# Tuning a minibinder along the edge of a metallopeptidase domain

The binder covers the first stretch of the target chain, a surface of short strands and loops where exposed backbone runs beside leucine and valine side chains. The target is an M10 family metallopeptidase C-terminal domain-containing protein from an unclassified Acidovorax, and the sequence shown may be just one domain of it.

Target sequence: VVNALNVNLTGSADSNLLTGGDGANLLSGQGGNDTLVGGLGKDTLDGGAGSDRFVFSTAPSVGNVDTITDFQSGVDVIALSASVYAGLGAAGDTVGLSANLIYSSVTGVLAYDADGAGVGAAVQIALLGTSTHPATLAADFVLI

Starting minibinder, 93 residues: SEFPVRVDEDDNTLVVSDPDGLTVEADLNDAANASDPLTVERSDGTTLQITVKRDGPNTFTITIIDLNTGTTRKIEVTLSDDRRRVKVDIEID

Predicted structure:
Amino acid sequence: VVNALNVNLTGSADSNLLTGGDGANLLSGQGGNDTLVGGLGKDTLDGGAGSDRFVFSTAPSVGNVDTITDFQSGVDVIALSASVYAGLGAAGDTVGLSANLIYSSVTGVLAYDADGAGVGAAVQIALLGTSTHPATLAADFVLI
Amino acid sequence: SEFPVRVDEDDNTLVVSDPDGLTVEADLNDAANASDPLTVERSDGTTLQITVKRDGPNTFTITIIDLNTGTTRKIEVTLSDDRRRVKVDIEID
Repeated sequence: VVNALNVNLTGSADSNLLTGGDGANLLSGQGGNDTLVGGLGKDTLDGGAGSDRFVFSTAPSVGNVDTITDFQSGVDVIALSASVYAGLGAAGDTVGLSANLIYSSVTGVLAYDADGAGVGAAVQIALLGTSTHPATLAADFVLI
Repeated sequence: SEFPVRVDEDDNTLVVSDPDGLTVEADLNDAANASDPLTVERSDGTTLQITVKRDGPNTFTITIIDLNTGTTRKIEVTLSDDRRRVKVDIEID
């Protein structure tokens, strides 16, 4: 359908798991240590206070680039499916940026390049921040 | 249980919430007829599946399914033409 009804979901002060649908969703965790799964569609993910986890388990494409509005390096994590994002390591690993996982603090663009230094172009996974972006990223990625 | 329903005139949204701060919002200007399902899992293990359906220009059904028990709550919302009055009917299966 041309436009699924867009629905926003705001969690409670407790730790919540919020899972969006295929439409463009705003998911807000508020307080607590939350897990946000945008799903398909261009979602906006706001972890809120606490140590939050942003899950990406679908193949990256232009149509499903999510925005994480408040990512805080060293506090929050980005969870990436090891089978979908091949070449980053094994499930359970904590990893940082590499030839396959690229970030620009000027634009906030986080991208995945399946062949690293090869001829393939990187595909954007997410946008970190809207007007300001994390200046650096640590080993903020967990493979699942 | 209670799901207060209101219209946020600044954002032109239908807002359904509970006392713990869980909130579901739908854009009243959106022409679409239905949302995809969304889920929330609370820290106590309660898992809810939520869908929003537009039944007419001023009528909505919010369906909340407790996935642990199968209990389904349907919250039927009817808005006046100026969207300042809200009528709510709740059906529990």

All structures here are computer models, and the effects on binding are predicted from them, with nothing measured.

At the start, the binder's strand 3 makes backbone hydrogen bonds with target N8 and T10, while its strand 4 does so with target L5, L17 and T19. Every substitution below is in the binder, and each variant is built on, and compared with, the best design so far.

1. What do S35V and D36Y do in strand 4? Prediction: binding is reduced. Originally, S35 rests against target L5 and V7, while D36 hydrogen-bonds to the backbone of target D22 and G23, despite the nearby negative charge of D22. Tyrosine removes that charge clash but also the carboxylate that accepts those bonds. The variant cannot be placed reliably on the target, so its contacts are unknown.

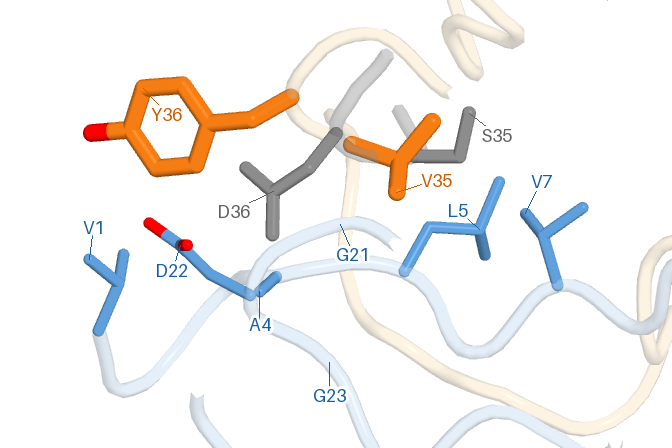
S35V and D36Y near target L5, V7, D22 and G23, with old side chains in gray, new ones in orange and target residues in blue. Each close-up shows one of several predicted models, with close polar atoms joined by dashes; the text counts only contacts that most of the models share.

2. How does V24A in strand 3 fare? Prediction: it boosts binding greatly and is carried forward. Valine and alanine both merely graze target V7, N8 and L9, so the contacts do not explain the gain. A smaller side chain may let the neighboring backbone settle more comfortably against the target.

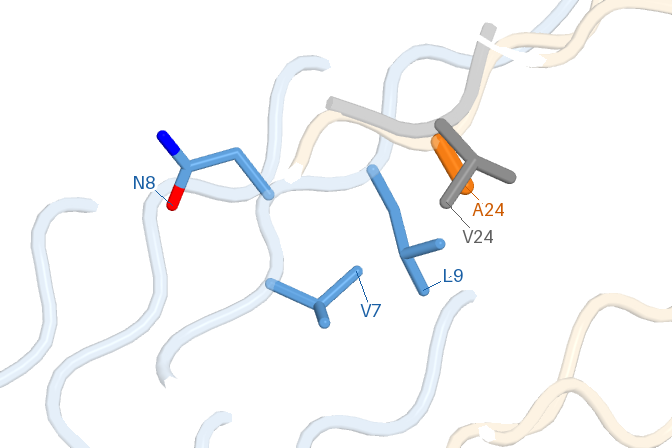
V24A beside target V7, N8 and L9.

3. What happens with A24L and E25Y in strand 3, plus I50Y in strand 5? Prediction: the combination is strongly deleterious. L24 now presses against target V7 and L9, and Y25 lies against target N8 while keeping its backbone bond. Position 50 loses its faint contact with target L9. Crowding at position 24 would fit the previous result, but any of the three could be responsible.

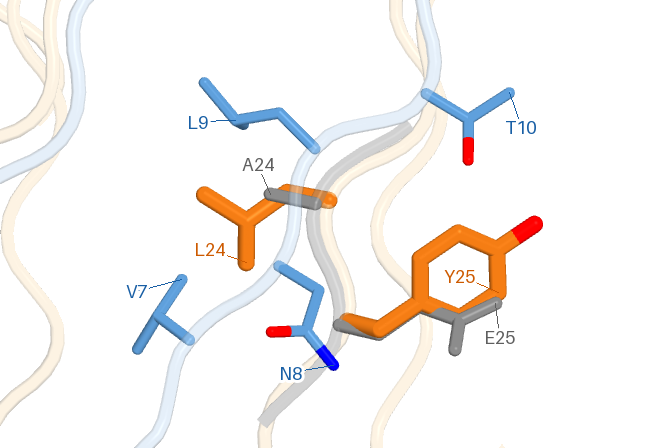
A24L and E25Y with target V7, N8, L9 and T10.

4. What about T23F in strand 3 with D30L in the following loop? Prediction: binding is sharply reduced. F23 keeps the backbone bond to target T10 and leans on it, but lacks the hydroxyl for threonine's side-chain bond. L30 touches target N6, giving up aspartate's bond to the N6 backbone and its contact with target L5. Trading polar bonds for greasy contacts may be costly here.

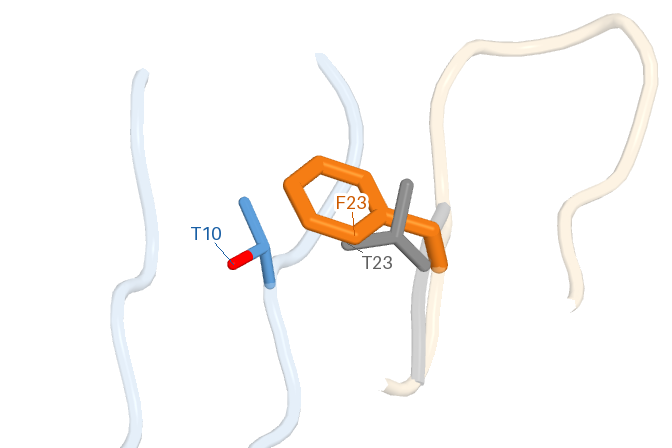
T23F next to target T10.

5. How do L22Y in strand 3 and L38V in strand 4 affect binding? Prediction: they diminish it markedly. Y22 stays against target G11 and S12 and adds hydrogen bonds to target S12 and N16. The shorter V38 still meets target V7, L9 and G20, though perhaps less snugly. Binder S43 loses its backbone bond to target S15, so the new bonds come with a loss elsewhere.

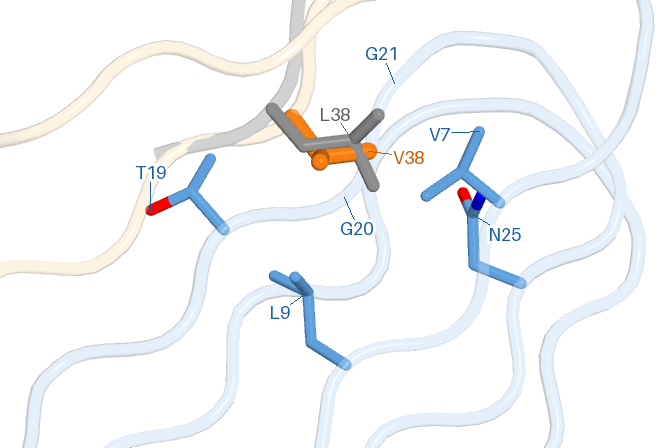
L38V among target V7, L9, G20 and N25.

6. What does D30E do on its own? Prediction: it is strongly deleterious. Aspartate touches target L5 and bonds to the backbone of target N6. Glutamate, with the same charge and one more carbon, touches both residues and bonds to N6 itself. The extra reach may suit this loop poorly as it stands, though the contacts show no obvious defect.

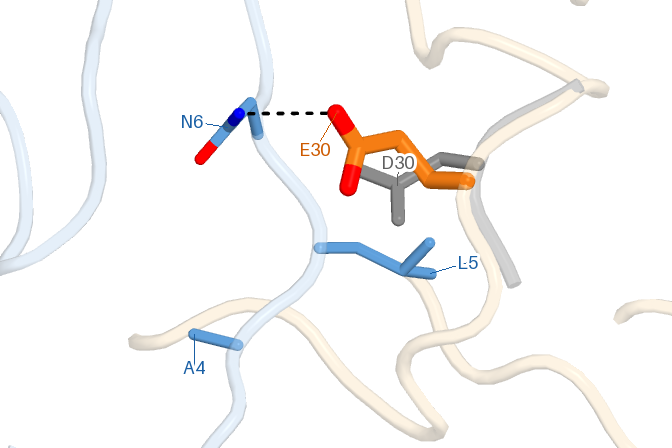
D30E alongside target A4, L5 and N6.

7. What is the effect of E25K with L38F? Prediction: binding falls steeply. K25 reverses the charge but retains the backbone bond to target N8, and F38 meets target V7, L9 and G20 just as leucine does. An aromatic ring may fit this patch less well, but the unchanged contacts leave the cause open.

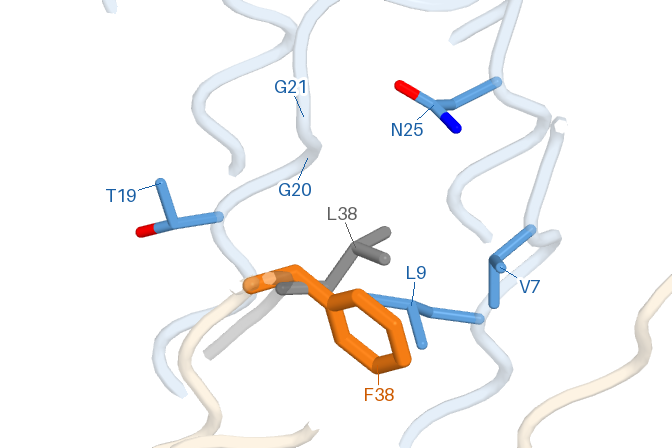
L38F among target V7, L9, G20 and N25.

8. How does R42L at the end of strand 4 fare? Prediction: it diminishes binding severely. R42 only brushes target S15 and N16, yet with leucine the model finds no dependable binding arrangement. Arginine may support the binder's own structure, or simply suit these polar surroundings better.

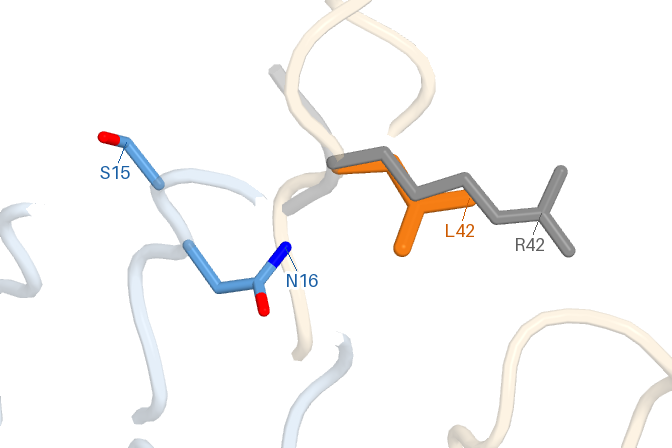
R42L near target S15 and N16.

9. What follows from L22V in strand 3 and E41D in strand 4? Prediction: shortening both side chains is deleterious. V22 remains against target G11 and S12. D41 keeps the packing and backbone pairing with target L17, and adds a backbone hydrogen bond to target N16. However, the bond between binder S43 and target S15 disappears, as it does in variant 5.

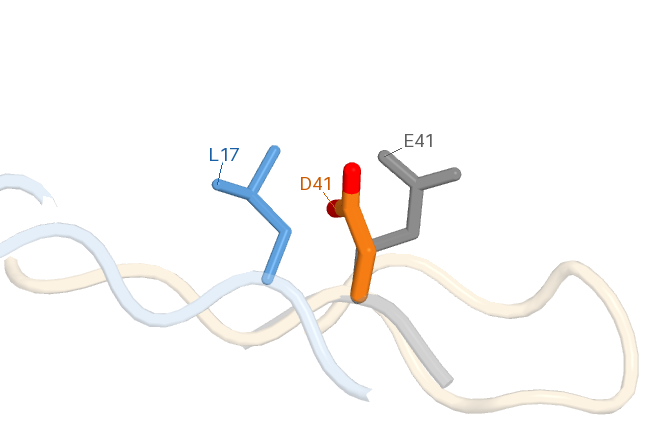
E41D against target L17.

10. What about L22I and E41Q at the same positions? Prediction: binding is improved, and both substitutions are carried forward. I22 still rests on target G11 and S12. Q41 holds on to target L17 and also gains the bond to target N16, this time without the loss at target S15. Preserving side-chain size while removing a charge beside a leucine may help, though neither substitution is tested alone.

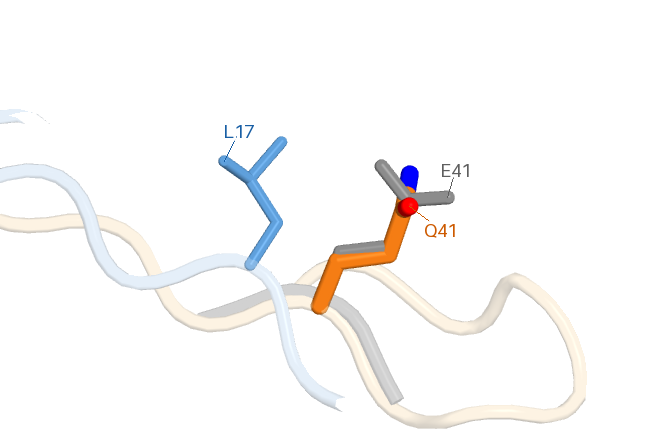
E41Q against target L17.

11. What do D36V and Q41M do in strand 4? Prediction: they diminish binding. M41 reproduces glutamine's contacts with target N16 and L17. V36 touches target G21 and D22 but cannot make aspartate's hydrogen bonds to the backbone of target D22 and G23. Those bonds may be worth more than relief from charge repulsion, although methionine could share the blame.

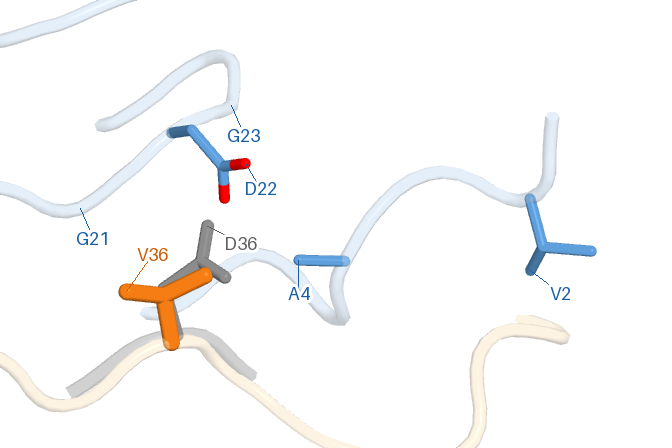
D36V by target G21, D22 and G23.

12. How does T23K in strand 3 affect the design? Prediction: it is neutral, and threonine stays for now. Lysine preserves the backbone bond to target T10 and lays its long side chain against that residue. Binder A32 and S35 also pick up contacts with target N3 and V7, respectively, with no clear benefit.

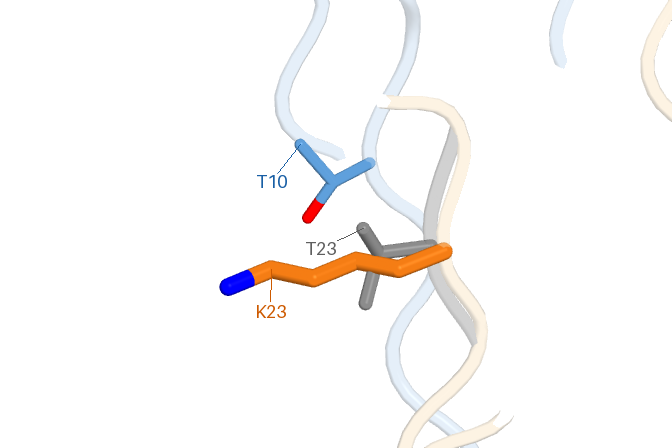
T23K next to target T10.

13. What happens when D30W in the loop joins A34I and D36K in strand 4? Prediction: binding is greatly reduced. Beforehand, D30 bonds to the backbone of target N6, A34 pairs with target L5, and D36 bonds to the target's D22–G23 loop. Lysine might seem a natural partner for target D22, but this variant has no trustworthy placement on the target. Losing both carboxylates while adding bulk is a plausible cause.

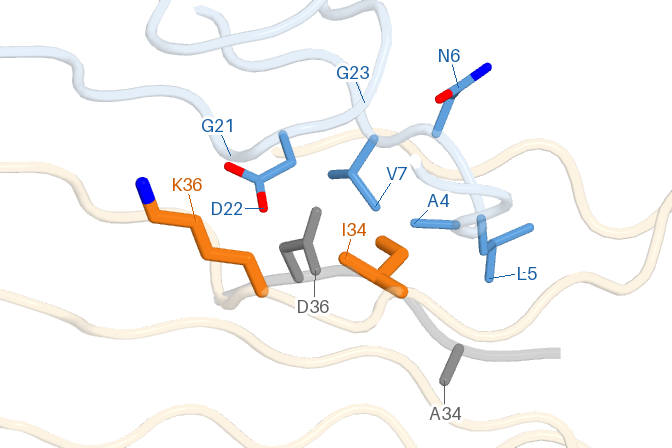
A34I and D36K overlaid on the earlier design's pose, near target L5, V7, D22 and G23.

14. What is the effect of D30E with A34R and P37T in strand 4? Prediction: the trio is beneficial and is carried forward. E30 contacts target L5 and N6 as in variant 6. R34 lies along target N3, A4 and L5, while T37 only skims target G20 and G21. Backbone pairing with target L5 passes from binder position 34 to S35, which also bonds to target N3. Binder D36 gains contact with L5 as the side chains of A32 and S35 leave it. Removing a rigid proline may permit this shift, which could explain why glutamate, so costly alone, is accommodated here.

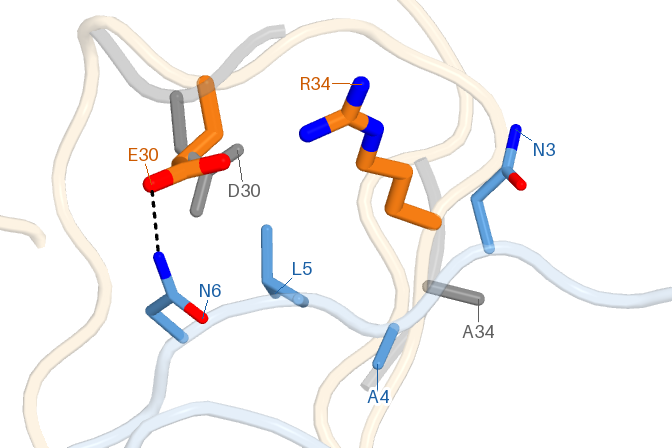
D30E and A34R with target N3, A4, L5 and N6.

15. How do V40Y in strand 4 and S43Q in the next loop fare? Prediction: binding is essentially unchanged, and neither is kept. Position 40 swaps contact with target L18 for target L9. Q43 touches target D14 and bonds to the backbone of target S15, replacing serine's backbone-to-backbone bond. Binder I22 also reaches target N16. These gains and losses may cancel.

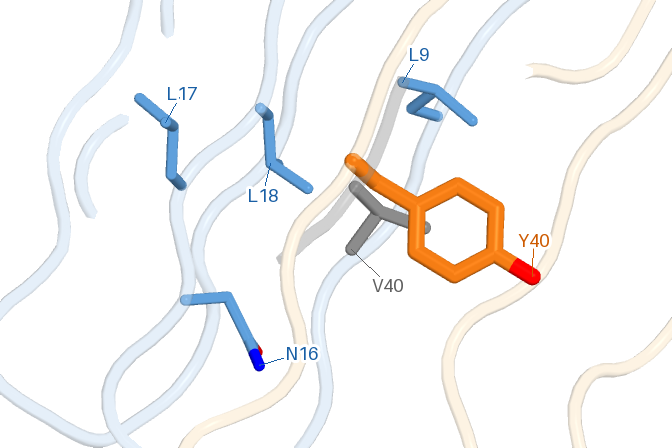
V40Y among target L9, N16, L17 and L18.

16. What does T23K do alongside R54K in strand 5? Prediction: the pair boosts binding and is carried forward. K23 again lies against target T10 with its backbone bond intact. K54, like arginine, hardly reaches target L5, and binder V40 gains contact with target N16. T23K is neutral in variant 12, but the surrounding design has changed since, so the gain cannot be assigned to R54K alone.

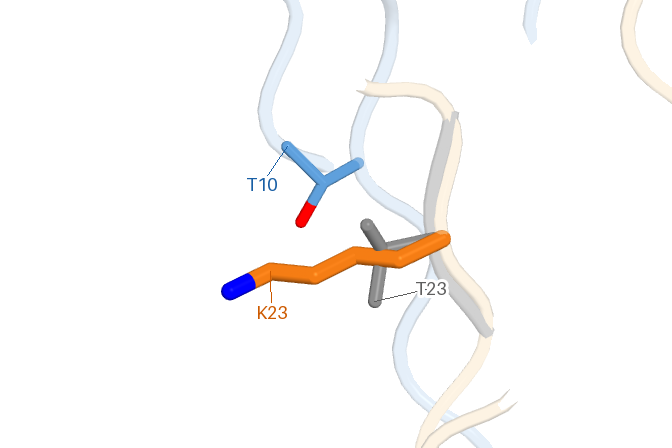
T23K beside target T10.

17. What comes of G21T and E25L in strand 3? Prediction: they are highly deleterious. Before the change, G21 sits at the fringe of target T10 and G11, and E25 pairs with the backbone of target N8. The variant yields no convincing complex to inspect. Threonine may resist a backbone shape that glycine allows, or leucine may be unsuited to the polar N8.

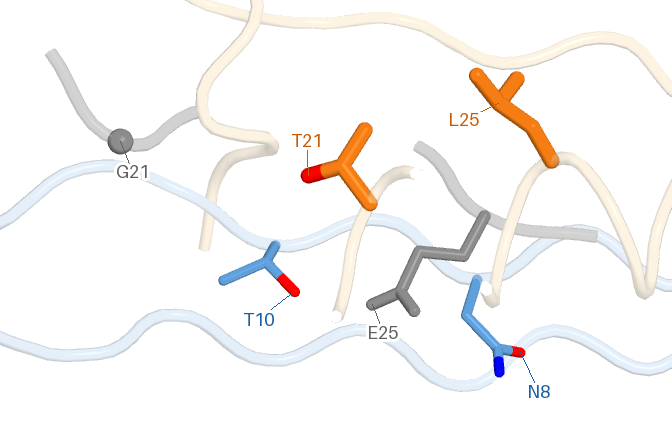
G21T and E25L overlaid on the earlier design's pose, near target N8 and T10.

The best design overall is variant 16, which carries L22I, T23K, V24A, D30E, A34R, P37T, E41Q and R54K. Its interface is modelled with confidence, and its predicted binding is far better than that of the starting design.

Final sequence: SEFPVRVDEDDNTLVVSDPDGIKAEADLNEAANRSDTLTVQRSDGTTLQITVKKDGPNTFTITIIDLNTGTTRKIEVTLSDDRRRVKVDIEID

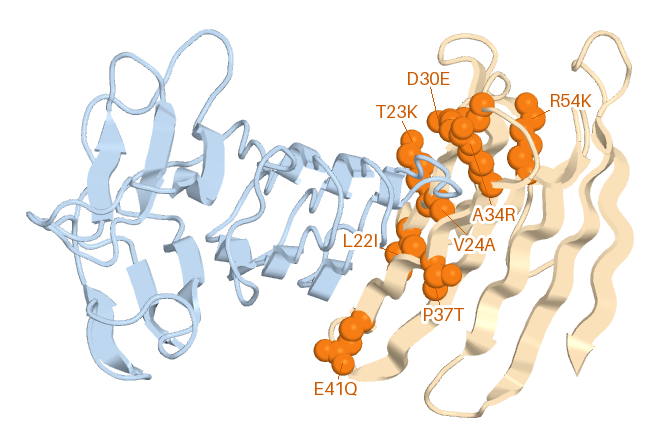
The whole final complex, with the target in pale blue, the binder in pale orange and side chains that differ from the start as orange spheres.

What does this target want from a binder? The predictions favor backbone pairing along both sides of the site. Binder positions 23 and 25 pair with target T10 and N8, while 35, 39, 41 and 43 pair with target L5, T19, L17 and S15. Between them, modest aliphatic side chains (binder A26, L38, V40 and V52) cover the target's hydrophobic L5, V7, L9 and L18.

On the binder, the predictions favor a small alanine at 24 and an arginine at 42, though both scarcely touch the target. They also favor keeping aspartate at 36 for the backbone of target D22 and G23, despite the like charge. Other preferences come as sets: isoleucine at 22 with glutamine at 41, lysines at 23 and 54, and glutamate at 30 only in the company of R34 and T37.

The predictions argue against adding bulk just to gain contacts. Every variant with an aromatic residue at binder position 22, 23, 25, 30, 36, 38 or 50 has reduced predicted binding, as does every one that replaces E25 or L38. Each of those carries several substitutions, so they are cautions about combinations more than rules for single positions.